# Antibody swaps against a Lachnospiraceae DUF3783 protein

The target is a DUF3783 domain-containing protein from Lachnospiraceae.

Target sequence: MRETVLLINFQDAKQLREIKMILLSLKIKMKTIEKKDYLQTIGCLAGMKDMEETQEIYEGEELEKEMMIFSNLRESQLEQILYRIRRNGVRKVDYKAILTDTNKDWNILQLYEELASEHEKMKKNNVQQ

Starting antibody Fv, with heavy chain (HC) and light chain (LC) each numbered sequentially: VH: EVQLVESGGGLVQPGGSLRLSCAASGFEFKGLFLHWVRKAPGKGLEWVARIALTTGGTRYADSVKGRFTISADTSKNTAYLQMNSLRAEDTAVYYCSRLDFRSPKYKTYWGQGTLVTVSS VL: DIQMTQSPSSLSASVGDRVTITCRASQDIRNSLAWYQEKPGKAPKLLIYSASRLQSGVPSRFSGSRSGTDFTLTISSLQPEDFATYYCQQKLLSPSTFGQGTKVEIK

Computed backbone of the complex, before any changes:
């Protein structure tokens, strides 16, 4: 399976362009996920074989924040993506996840809510300091 | 069984305040959005506000901005609508509504509503 | 804000009639439109979601369609229980605005 980064809900055109340039320079495939497809499994969206497809279309309100999903990347590739985002001053992407055997069967909305929940826990702990 | 139950409505004078509650049962109080919608006598449905249940992100109709505050307490499976500086035109039945996206089909749940009357 | 213009505001019809109600969105909302039925003293009931998909438990005489920014709710053969007020709602962006409503009355 090819190394791929899934890009979800990037509404900041500058941020998106800068991330795409990083991925292009590293020769990593990128795929923009359209809102209508948020109910498909992440494995299916990443191009995994034998994933069940649904005919349901998501037509609800767009998500509040952008998200990245890293599929089949080597550790060195992931480190380079994150390093170049930081080095180049690209606006931080708070919601990031690696595709796993566990979350491949989730849809975009399920993963998004888990990342949002984890991010809010981290913010709460930091603010209390 | 999934249920939404509104409470806290009543009679209040113009300029007064009320706090509405929307209690959820039968599912995790975890999801994208919870909405408040109102129906005034002789008028259509009007969207009022929504909250992103996990992040607390809010949006308001222009008619209520600065006067109403939506919030949620996930530990109590309850959302709230704090209504301040109430006006006669805020008289309505207030509903909470939520989409369940964990089903393969969209399921929108509505409470039975709670009546708010703003009158001198 | 996305305005939803619903027509007609009311109509009179007989049992068995075919009824058509329209909504026009002020901008492209794709298929992010729902149709609701409202009866006095009851919460709104979802009939159609995603412009054309029938909600579970809703009779097949209800259908929805889209042409660009124009949306249509059709009741193929009106039943006594269908006399109610009908609303469209866009769900693309907050505020998730409603149409003004269409009251369907007995002729």
């Amino acid at each position: 399976m090819r190394e791929t980064v899934l890009l979800i809900n990037f509404q900041d055109a500058k941020q998106l362009r800068e991330i795409k340039m990083i991925l292009l320079s590293l020769k990593i495939k990128m795929k923009t996920i359209e809102k209508k497809d948020y109910l498909q499994t992440i494995g299916c969206l990443a191009g995994m074989k034998d994933m069940e497809e649904t005919q349901e279309i998501y037509e609800g309100e767009e998500l509040e924040k952008e998200m990245m999903i890293f599929s089949n990347l080597r550790e060195s590739q992931l480190e380079q993506i994150l390093y170049r985002i930081r080095r180049n001053g690209v606006r931080k992407v708070d919601y990031k996840a690696i595709l796993t055997d566990t979350n491949k069967d989730w849809n975009i909305l399920q993963l998004y809510e888990e990342l949002a929940s984890e991010h809010e826990k981290m913010k709460k702990n930091n603010v209390q300091q | 069984e999934v249920q939404l139950v509104e409470s806290g409505g009543g009679l209040v004078q113009p300029g007064g305040s009320l706090r509405l509650s929307c209690a959820a049962s039968g599912f995790e109080f975890k999801g994208l959005f919870l909405h408040w919608v109102r129906k005034a006598p002789g008028k259509g449905l009007e969207w009022v506000a929504r909250i992103a249940l996990t992040t607390g992100g809010t949006r308001y109709a222009d008619s209520v901005k600065g006067r109403f505050t939506i919030s949620a307490d996930t530990s109590k499976n309850t959302a709230y609508l704090q209504m301040n500086s109430l006006r006669a035109e805020d008289t309505a039945v207030y509903y909470c509504s939520r989409l369940d996206f964990r089903s393969p089909k969209y399921k929108t749940y509505w409470g039975q509503g709670t009546l708010v009357t703003v009158s001198s | 804000d996305i305005q939803m213009t619903q027509s007609p505001s009311s109509l009179s019809a007989s049992v068995g009639d075919r009824v058509t109600i329209t909504c026009r969105a002020s901008q492209d909302i794709r298929n992010s439109l729902a149709w609701y039925q409202e009866k006095p003293g009851k919460a709104p009931k979802l009939l159609i979601y995603s412009a054309s998909r029938l909600q579970s438990g809703v009779p097949s005489r209800f259908s929805g369609s889209r042409s660009g920014t124009d949306f249509t709710l059709t009741i193929s053969s009106l039943q006594p229980e269908d006399f109610a007020t009908y609303y469209c709602q866009q769900k693309l962006l907050s505020p998730s605005t409603f149409g003004q409503g269409t009251k369907v009355e007995i002729k």

Every structure and binding outcome described here comes from computational prediction, not from measurement.

## Design 1

What does HC G31P do in CDR-H1? Predicted affinity falls, and the starting design remains the parent sequence. HC Gly31 only grazes target Glu113, yet with proline the complex has no reliable pose. The loop may need backbone angles that glycine allows and proline forbids.

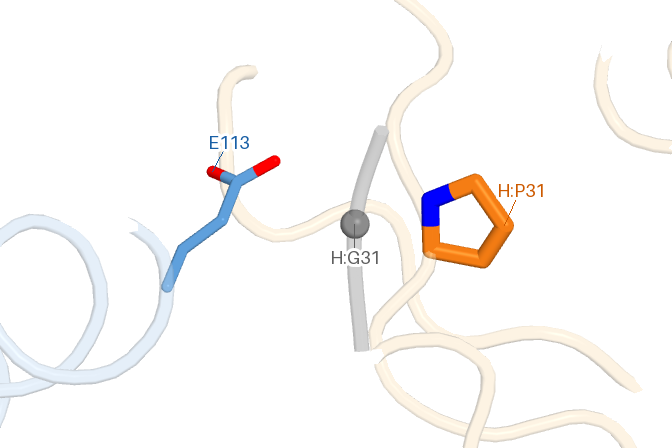
HC G31P beside target Glu113, with the old side chain in gray, the new one in orange and the target in blue. These views use one predicted model apiece and draw its polar contacts as dashes; only those that persist from model to model count as bonds in the text.

## Design 2

How does HC A52P fare in CDR-H2? It is predicted to bind far worse and is dropped. HC Ala52 makes only glancing contact with target Glu64, and the variant cannot be placed with confidence. Proline may distort the loop that presents HC Thr54 and Thr55 to the target.

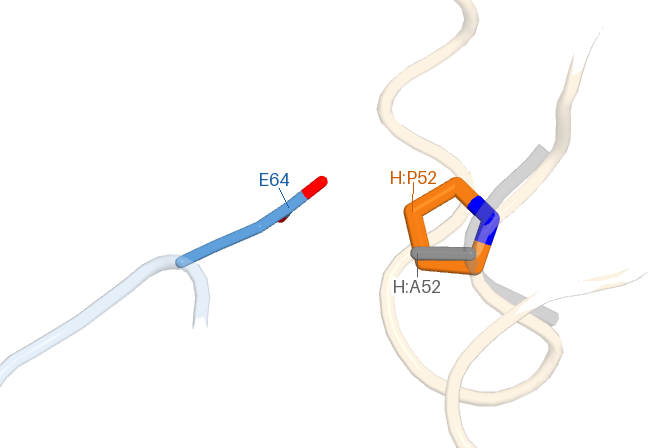
HC A52P near target Glu64.

## Design 3

Does HC R102K, in CDR-H3, matter? It is expected to enhance affinity, and this design becomes the parent sequence. Neither positively charged side chain touches the target steadily. Elsewhere, HC Tyr106 gains a hydrogen bond to target Asn107 and packing against Leu109, while HC Arg50 loses its salt bridge to target Glu61. Any benefit seems indirect, perhaps through the loop's shape.

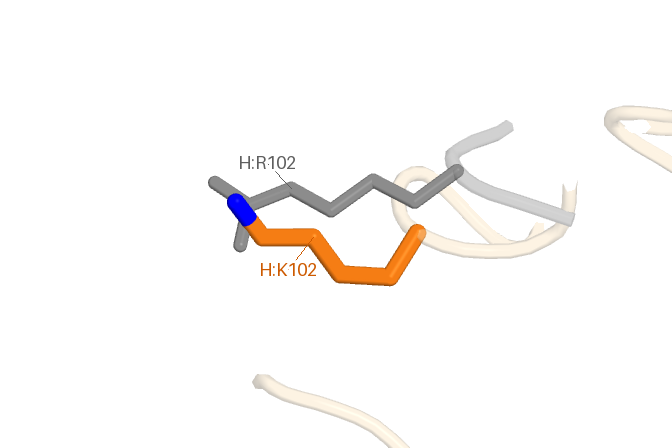
HC R102K, with no target residue close enough to draw.

## Design 4

What follows from HC L32F in CDR-H1? Predicted affinity is much lower, so leucine stays. HC Leu32 rests against target Leu109 and Glu113, and its backbone hydrogen-bonds to Glu113. Phenylalanine leaves the pose uncertain. Although also hydrophobic, its rigid ring may be too bulky for this spot.

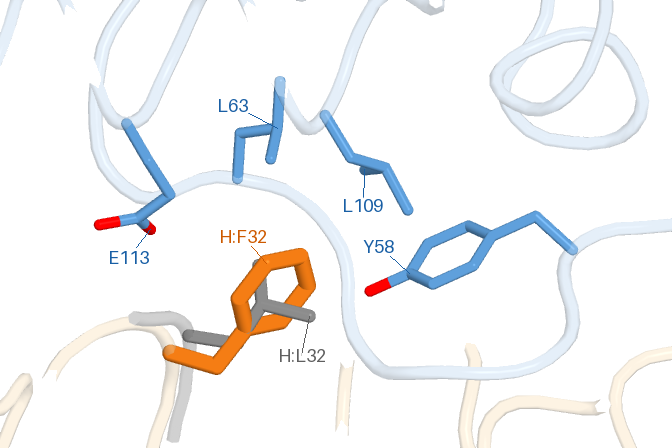
HC L32F among target Tyr58, Leu63, Leu109 and Glu113.

## Design 5

What happens with HC Y106I + LC R53V? The pair is predicted to destabilize the complex greatly and is discarded. In CDR-H3, HC Tyr106 lies against target Leu39 and Leu109 and hydrogen-bonds to Asn107. In CDR-L2, LC Arg53 leans on target Ile57. No dependable pose remains with the shorter, nonpolar replacements. Lost reach is a plausible cause, but either swap could be responsible.

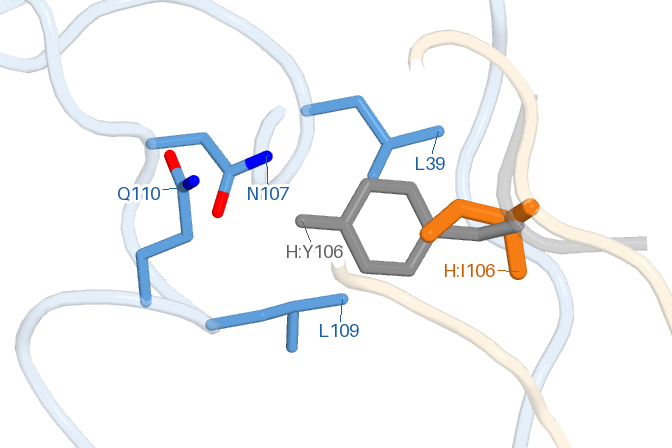
HC Y106I with target Leu39, Asn107, Leu109 and Gln110.

## Design 6

How does HC T54K + HC K105H compare with the parent sequence? Predicted affinity falls sharply, and neither swap is kept. HC Thr54 hydrogen-bonds to target Glu113 and fits against Ala116 and Ser117, while HC Lys105 in CDR-H3 contacts target Glu56. The variant has no trustworthy pose. A long lysine might crowd the helix, or histidine might suit Glu56 poorly; the effects cannot be separated.

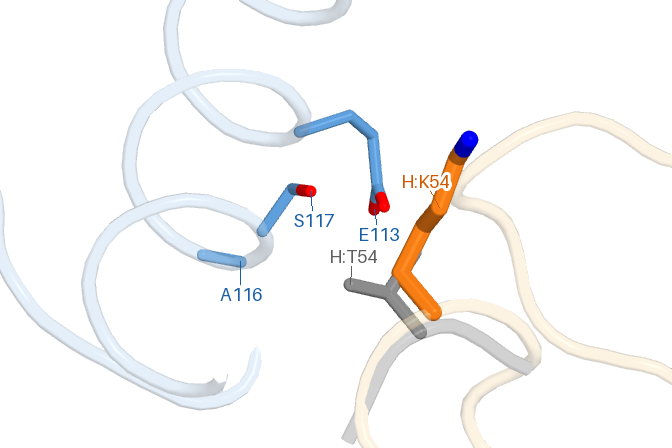
HC T54K laid onto the earlier design's pose, beside target Glu113, Ala116 and Ser117.

## Design 7

What is the effect of LC Y49W + LC L92F? This design is predicted to bind much worse and is set aside. The framework residue LC Tyr49 lies against target Ile57 and Glu59, and LC Leu92 in CDR-L3 just brushes target Glu62. With both enlarged, the pose is unreliable. One or both rings may crowd this target loop.

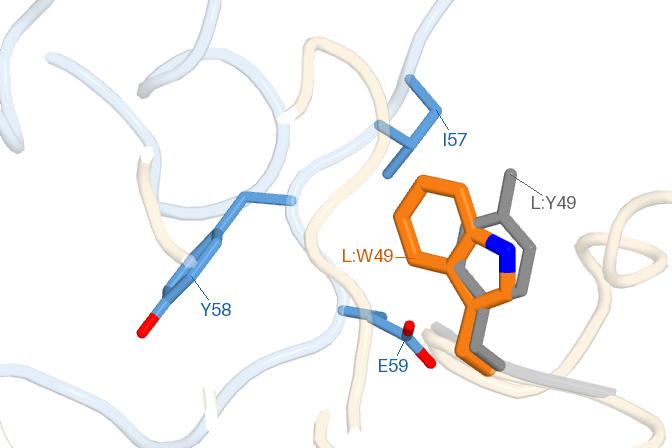
LC Y49W laid onto the earlier design's pose, beside target Ile57, Tyr58 and Glu59.

## Design 8

What comes of HC F29S in CDR-H1? Predicted affinity rises, giving a new parent sequence. HC Phe29 has no steady target contact, and serine only skims target Glu113. Its neighbor HC Lys30, however, gains packing and a backbone hydrogen bond with Glu113, plus a salt bridge to Glu114. Meanwhile HC Leu32 loses its packing on Glu113, and the hydrogen bonds from HC Thr54 to Glu113 and HC Tyr106 to Asn107 disappear. Removing the ring may let CDR-H1 settle differently against the helix.

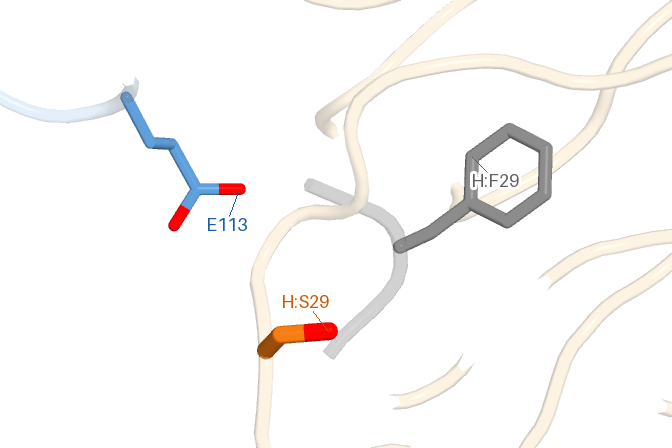
HC F29S near target Glu113, with the old binder laid onto the new pose.

## Design 9

What does LC R53P do on its own? It is expected to reduce affinity, so arginine is retained. LC Arg53 hydrogen-bonds to the backbone of target Gln55 and packs against Ile57. Proline, short and unable to donate a hydrogen bond, holds neither contact. Distant contacts also go, including the salt bridge from HC Lys30 to target Glu114.

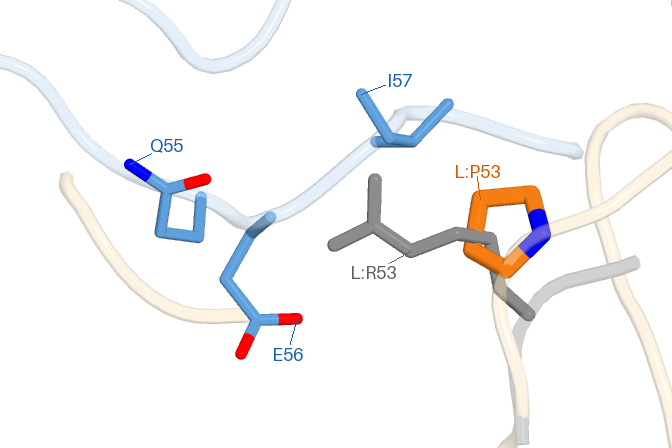
LC R53P with target Gln55, Glu56 and Ile57.

## Design 10

How does HC F101Y play out in CDR-H3? It is predicted to stabilize the complex and joins the parent sequence. Tyrosine keeps phenylalanine's backbone hydrogen bond to target Asn107 and its packing against Leu109 and Gln110, though not against Glu113. HC Leu32 gains contact with target Tyr58, while HC Gly31 loses a backbone hydrogen bond to Glu113. A hydroxyl may suit these partly polar surroundings, but it forms no steady new bond in this design.

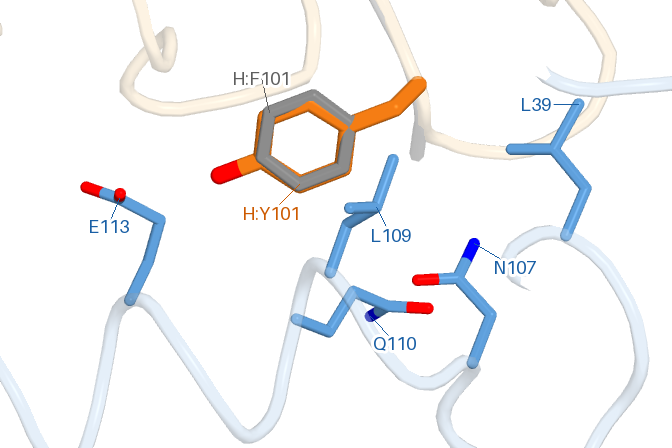
HC F101Y among target Leu39, Asn107, Leu109, Gln110 and Glu113.

## Design 11

What does LC L92S change? Predicted affinity is lower, and the parent sequence stands. Leucine lightly touches target Glu61 and Glu62; serine is just as marginal near Lys35 and Glu61. HC Leu32 loses target Tyr58, and LC Ser32 loses its hydrogen bond to target Lys35. The direct contacts explain little, so leucine may help by shaping the neighboring loops.

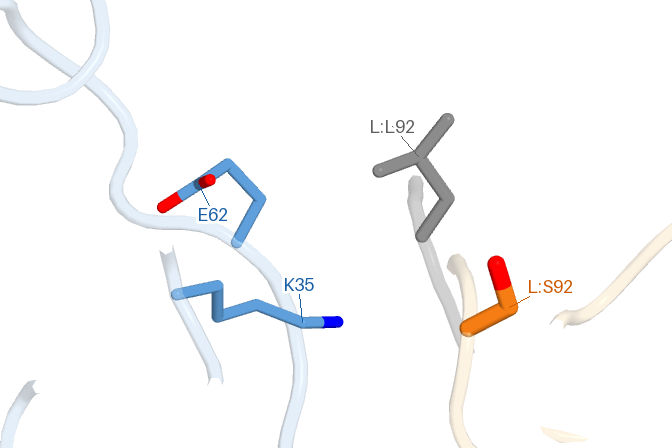
LC L92S near target Lys35 and Glu62.

## Design 12

How does LC K91R fare in CDR-L3? It is predicted to bind worse and is not kept. LC Lys91 hydrogen-bonds to the backbone of target Glu59, whereas arginine only grazes Glu59, Gly60 and Glu61. LC Arg53 gains a bond to target Gln55, but HC Leu32, Thr54 and Thr55 each lose a packing contact. The charge is unchanged, which suggests that arginine's broader tip fits poorly.

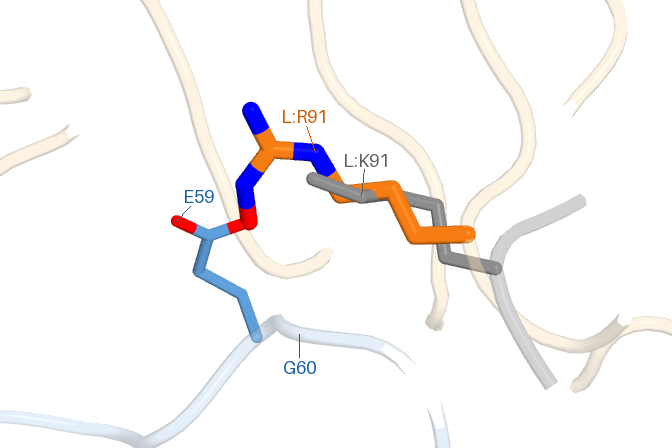
LC K91R beside target Glu59 and Gly60.

## Design 13

What results from HC F33W in CDR-H1? It is expected to reduce affinity greatly, so phenylalanine stays. HC Phe33 lies against target Glu61, Glu62 and Glu64. Tryptophan adds a hydrogen bond to Tyr58 but gives up Glu62. Although LC Arg53 gains its bond to target Gln55, HC Leu32 loses Tyr58 and LC Ser32 loses Lys35. The larger ring may displace its neighbors, outweighing the new bonds.

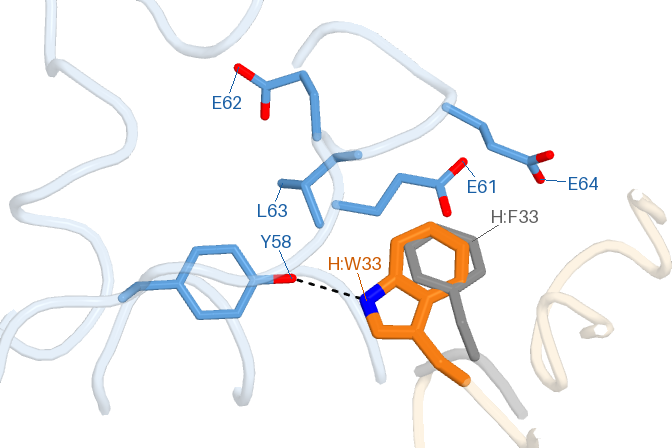
HC F33W among target Tyr58, Glu61, Glu62, Leu63 and Glu64.

## Design 14

And what about LC K91S? Predicted affinity falls steeply, and lysine is kept. Serine still hydrogen-bonds to the backbone of target Glu59, and its own backbone bonds to target Lys35. Other LC contacts appear, while LC Tyr49 loses its packing on Glu59 and HC Leu32 loses Tyr58. These contacts do not explain so large a drop. Taken with arginine's result, it suggests that this acidic loop favors both lysine's charge and its slim shape.

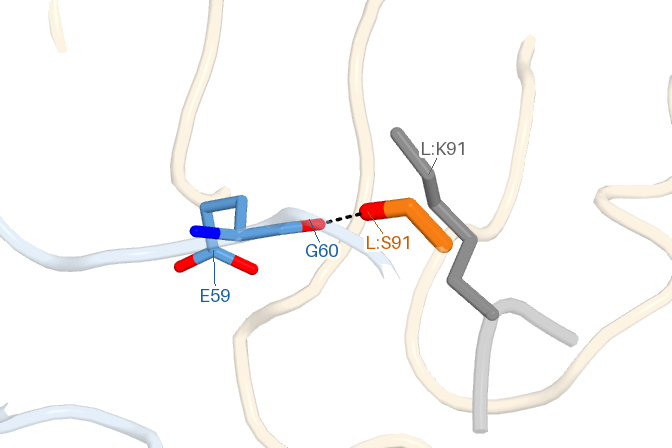
LC K91S beside target Glu59 and Gly60.

## Design 15

What happens with HC L99V in CDR-H3? It is predicted to destabilize the complex and is dropped. HC Leu99 reaches target Tyr58, while valine, one carbon shorter, makes no steady contact. HC Tyr106 shifts its packing from target Glu56 to Tyr58, and HC Thr54 and Thr55 lose Ser117 and Glu120 on the target helix. The rearrangement apparently cannot replace leucine's reach.

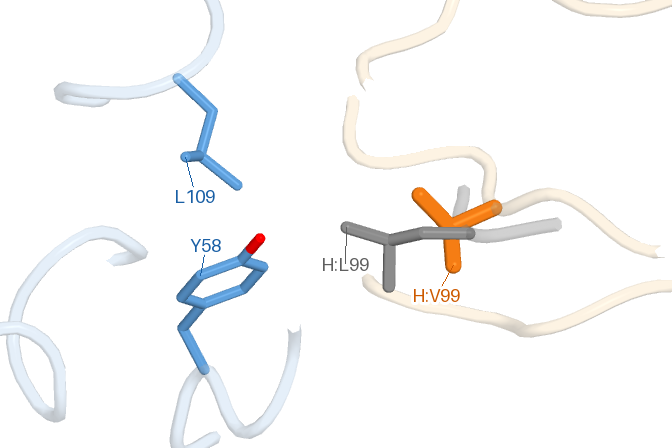
HC L99V near target Tyr58 and Leu109.

## Design 16

What does HC T54V + LC L93S do? Predicted affinity is higher, and both swaps enter the parent sequence. Valine, similar in shape to threonine, keeps the packing against target Ala116 and Ser117 without the hydrogen bond to Glu113. In CDR-L3, LC Leu93 brushes target Gln11 and Glu61, and serine brushes only Glu61. HC Leu99 gains contact with target Glu59 and LC Arg53 bonds to Gln55, while HC Leu32 loses Tyr58 and Leu63. Neither swap can be credited alone.

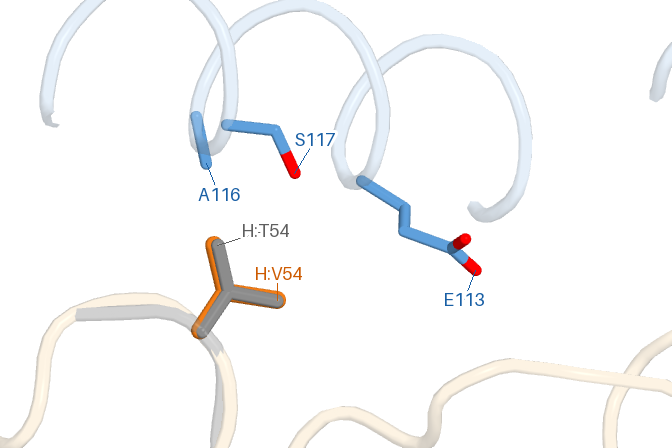
HC T54V against target Glu113, Ala116 and Ser117.

## What the target favors

The best design overall is Design 16, carrying HC F29S + HC T54V + HC F101Y + HC R102K + LC L93S. It is predicted to bind far better than the starting design, with a confidently modelled interface.

Final sequence: VH: EVQLVESGGGLVQPGGSLRLSCAASGFESKGLFLHWVRKAPGKGLEWVARIALVTGGTRYADSVKGRFTISADTSKNTAYLQMNSLRAEDTAVYYCSRLDYKSPKYKTYWGQGTLVTVSS VL: DIQMTQSPSSLSASVGDRVTITCRASQDIRNSLAWYQEKPGKAPKLLIYSASRLQSGVPSRFSGSRSGTDFTLTISSLQPEDFATYYCQQKLSSPSTFGQGTKVEIK

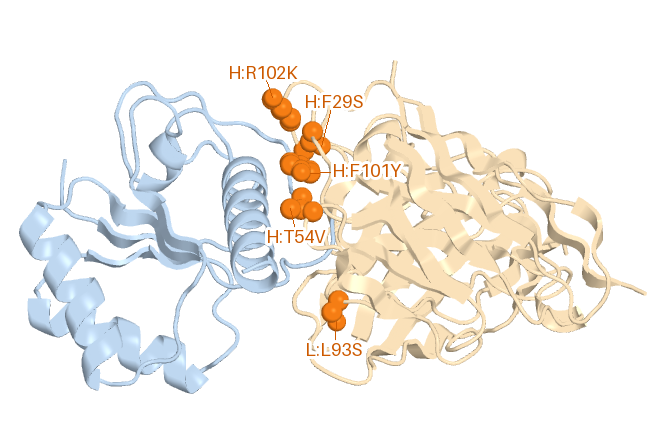
The final complex, with the target in pale blue, the binder in pale orange and the side chains that differ from the start as orange spheres.

Along the target surface from Asn107 to Glu120, the predictions favor closely fitting heavy-chain residues. HC Leu32 meets Leu109 and Tyr112, compact HC Val54 sits against Ala116 and Ser117, and HC Lys30 holds Glu113. HC Tyr101 covers Leu109 and Gln110 and, in the final model, hydrogen-bonds to Glu113. Small HC Ser29 and HC Lys102 are also favored, perhaps for their effects on loop shape.

Along the target's acidic loop from Gln55 to Glu64, the predictions favor positive charges and hydrogen-bond donors with enough reach. HC Arg50 pairs with Glu61 and Glu64, LC Lys91 pairs with Glu59, and LC Arg53 reaches the Gln55 backbone. Packing comes from HC Phe33 against Glu61 and Glu64, HC Leu99 against Tyr58, HC Tyr106 against Leu39 and Glu56, and LC Tyr49 against Ile57 and Glu59.

The predictions argue against proline at HC 31, HC 52 or LC 53, bulkier side chains at HC 32 or HC 33, smaller ones at HC 99 or LC 92, and arginine or serine at LC 91. They favor preserving the fit of these residues over adding a hydrogen bond at its expense.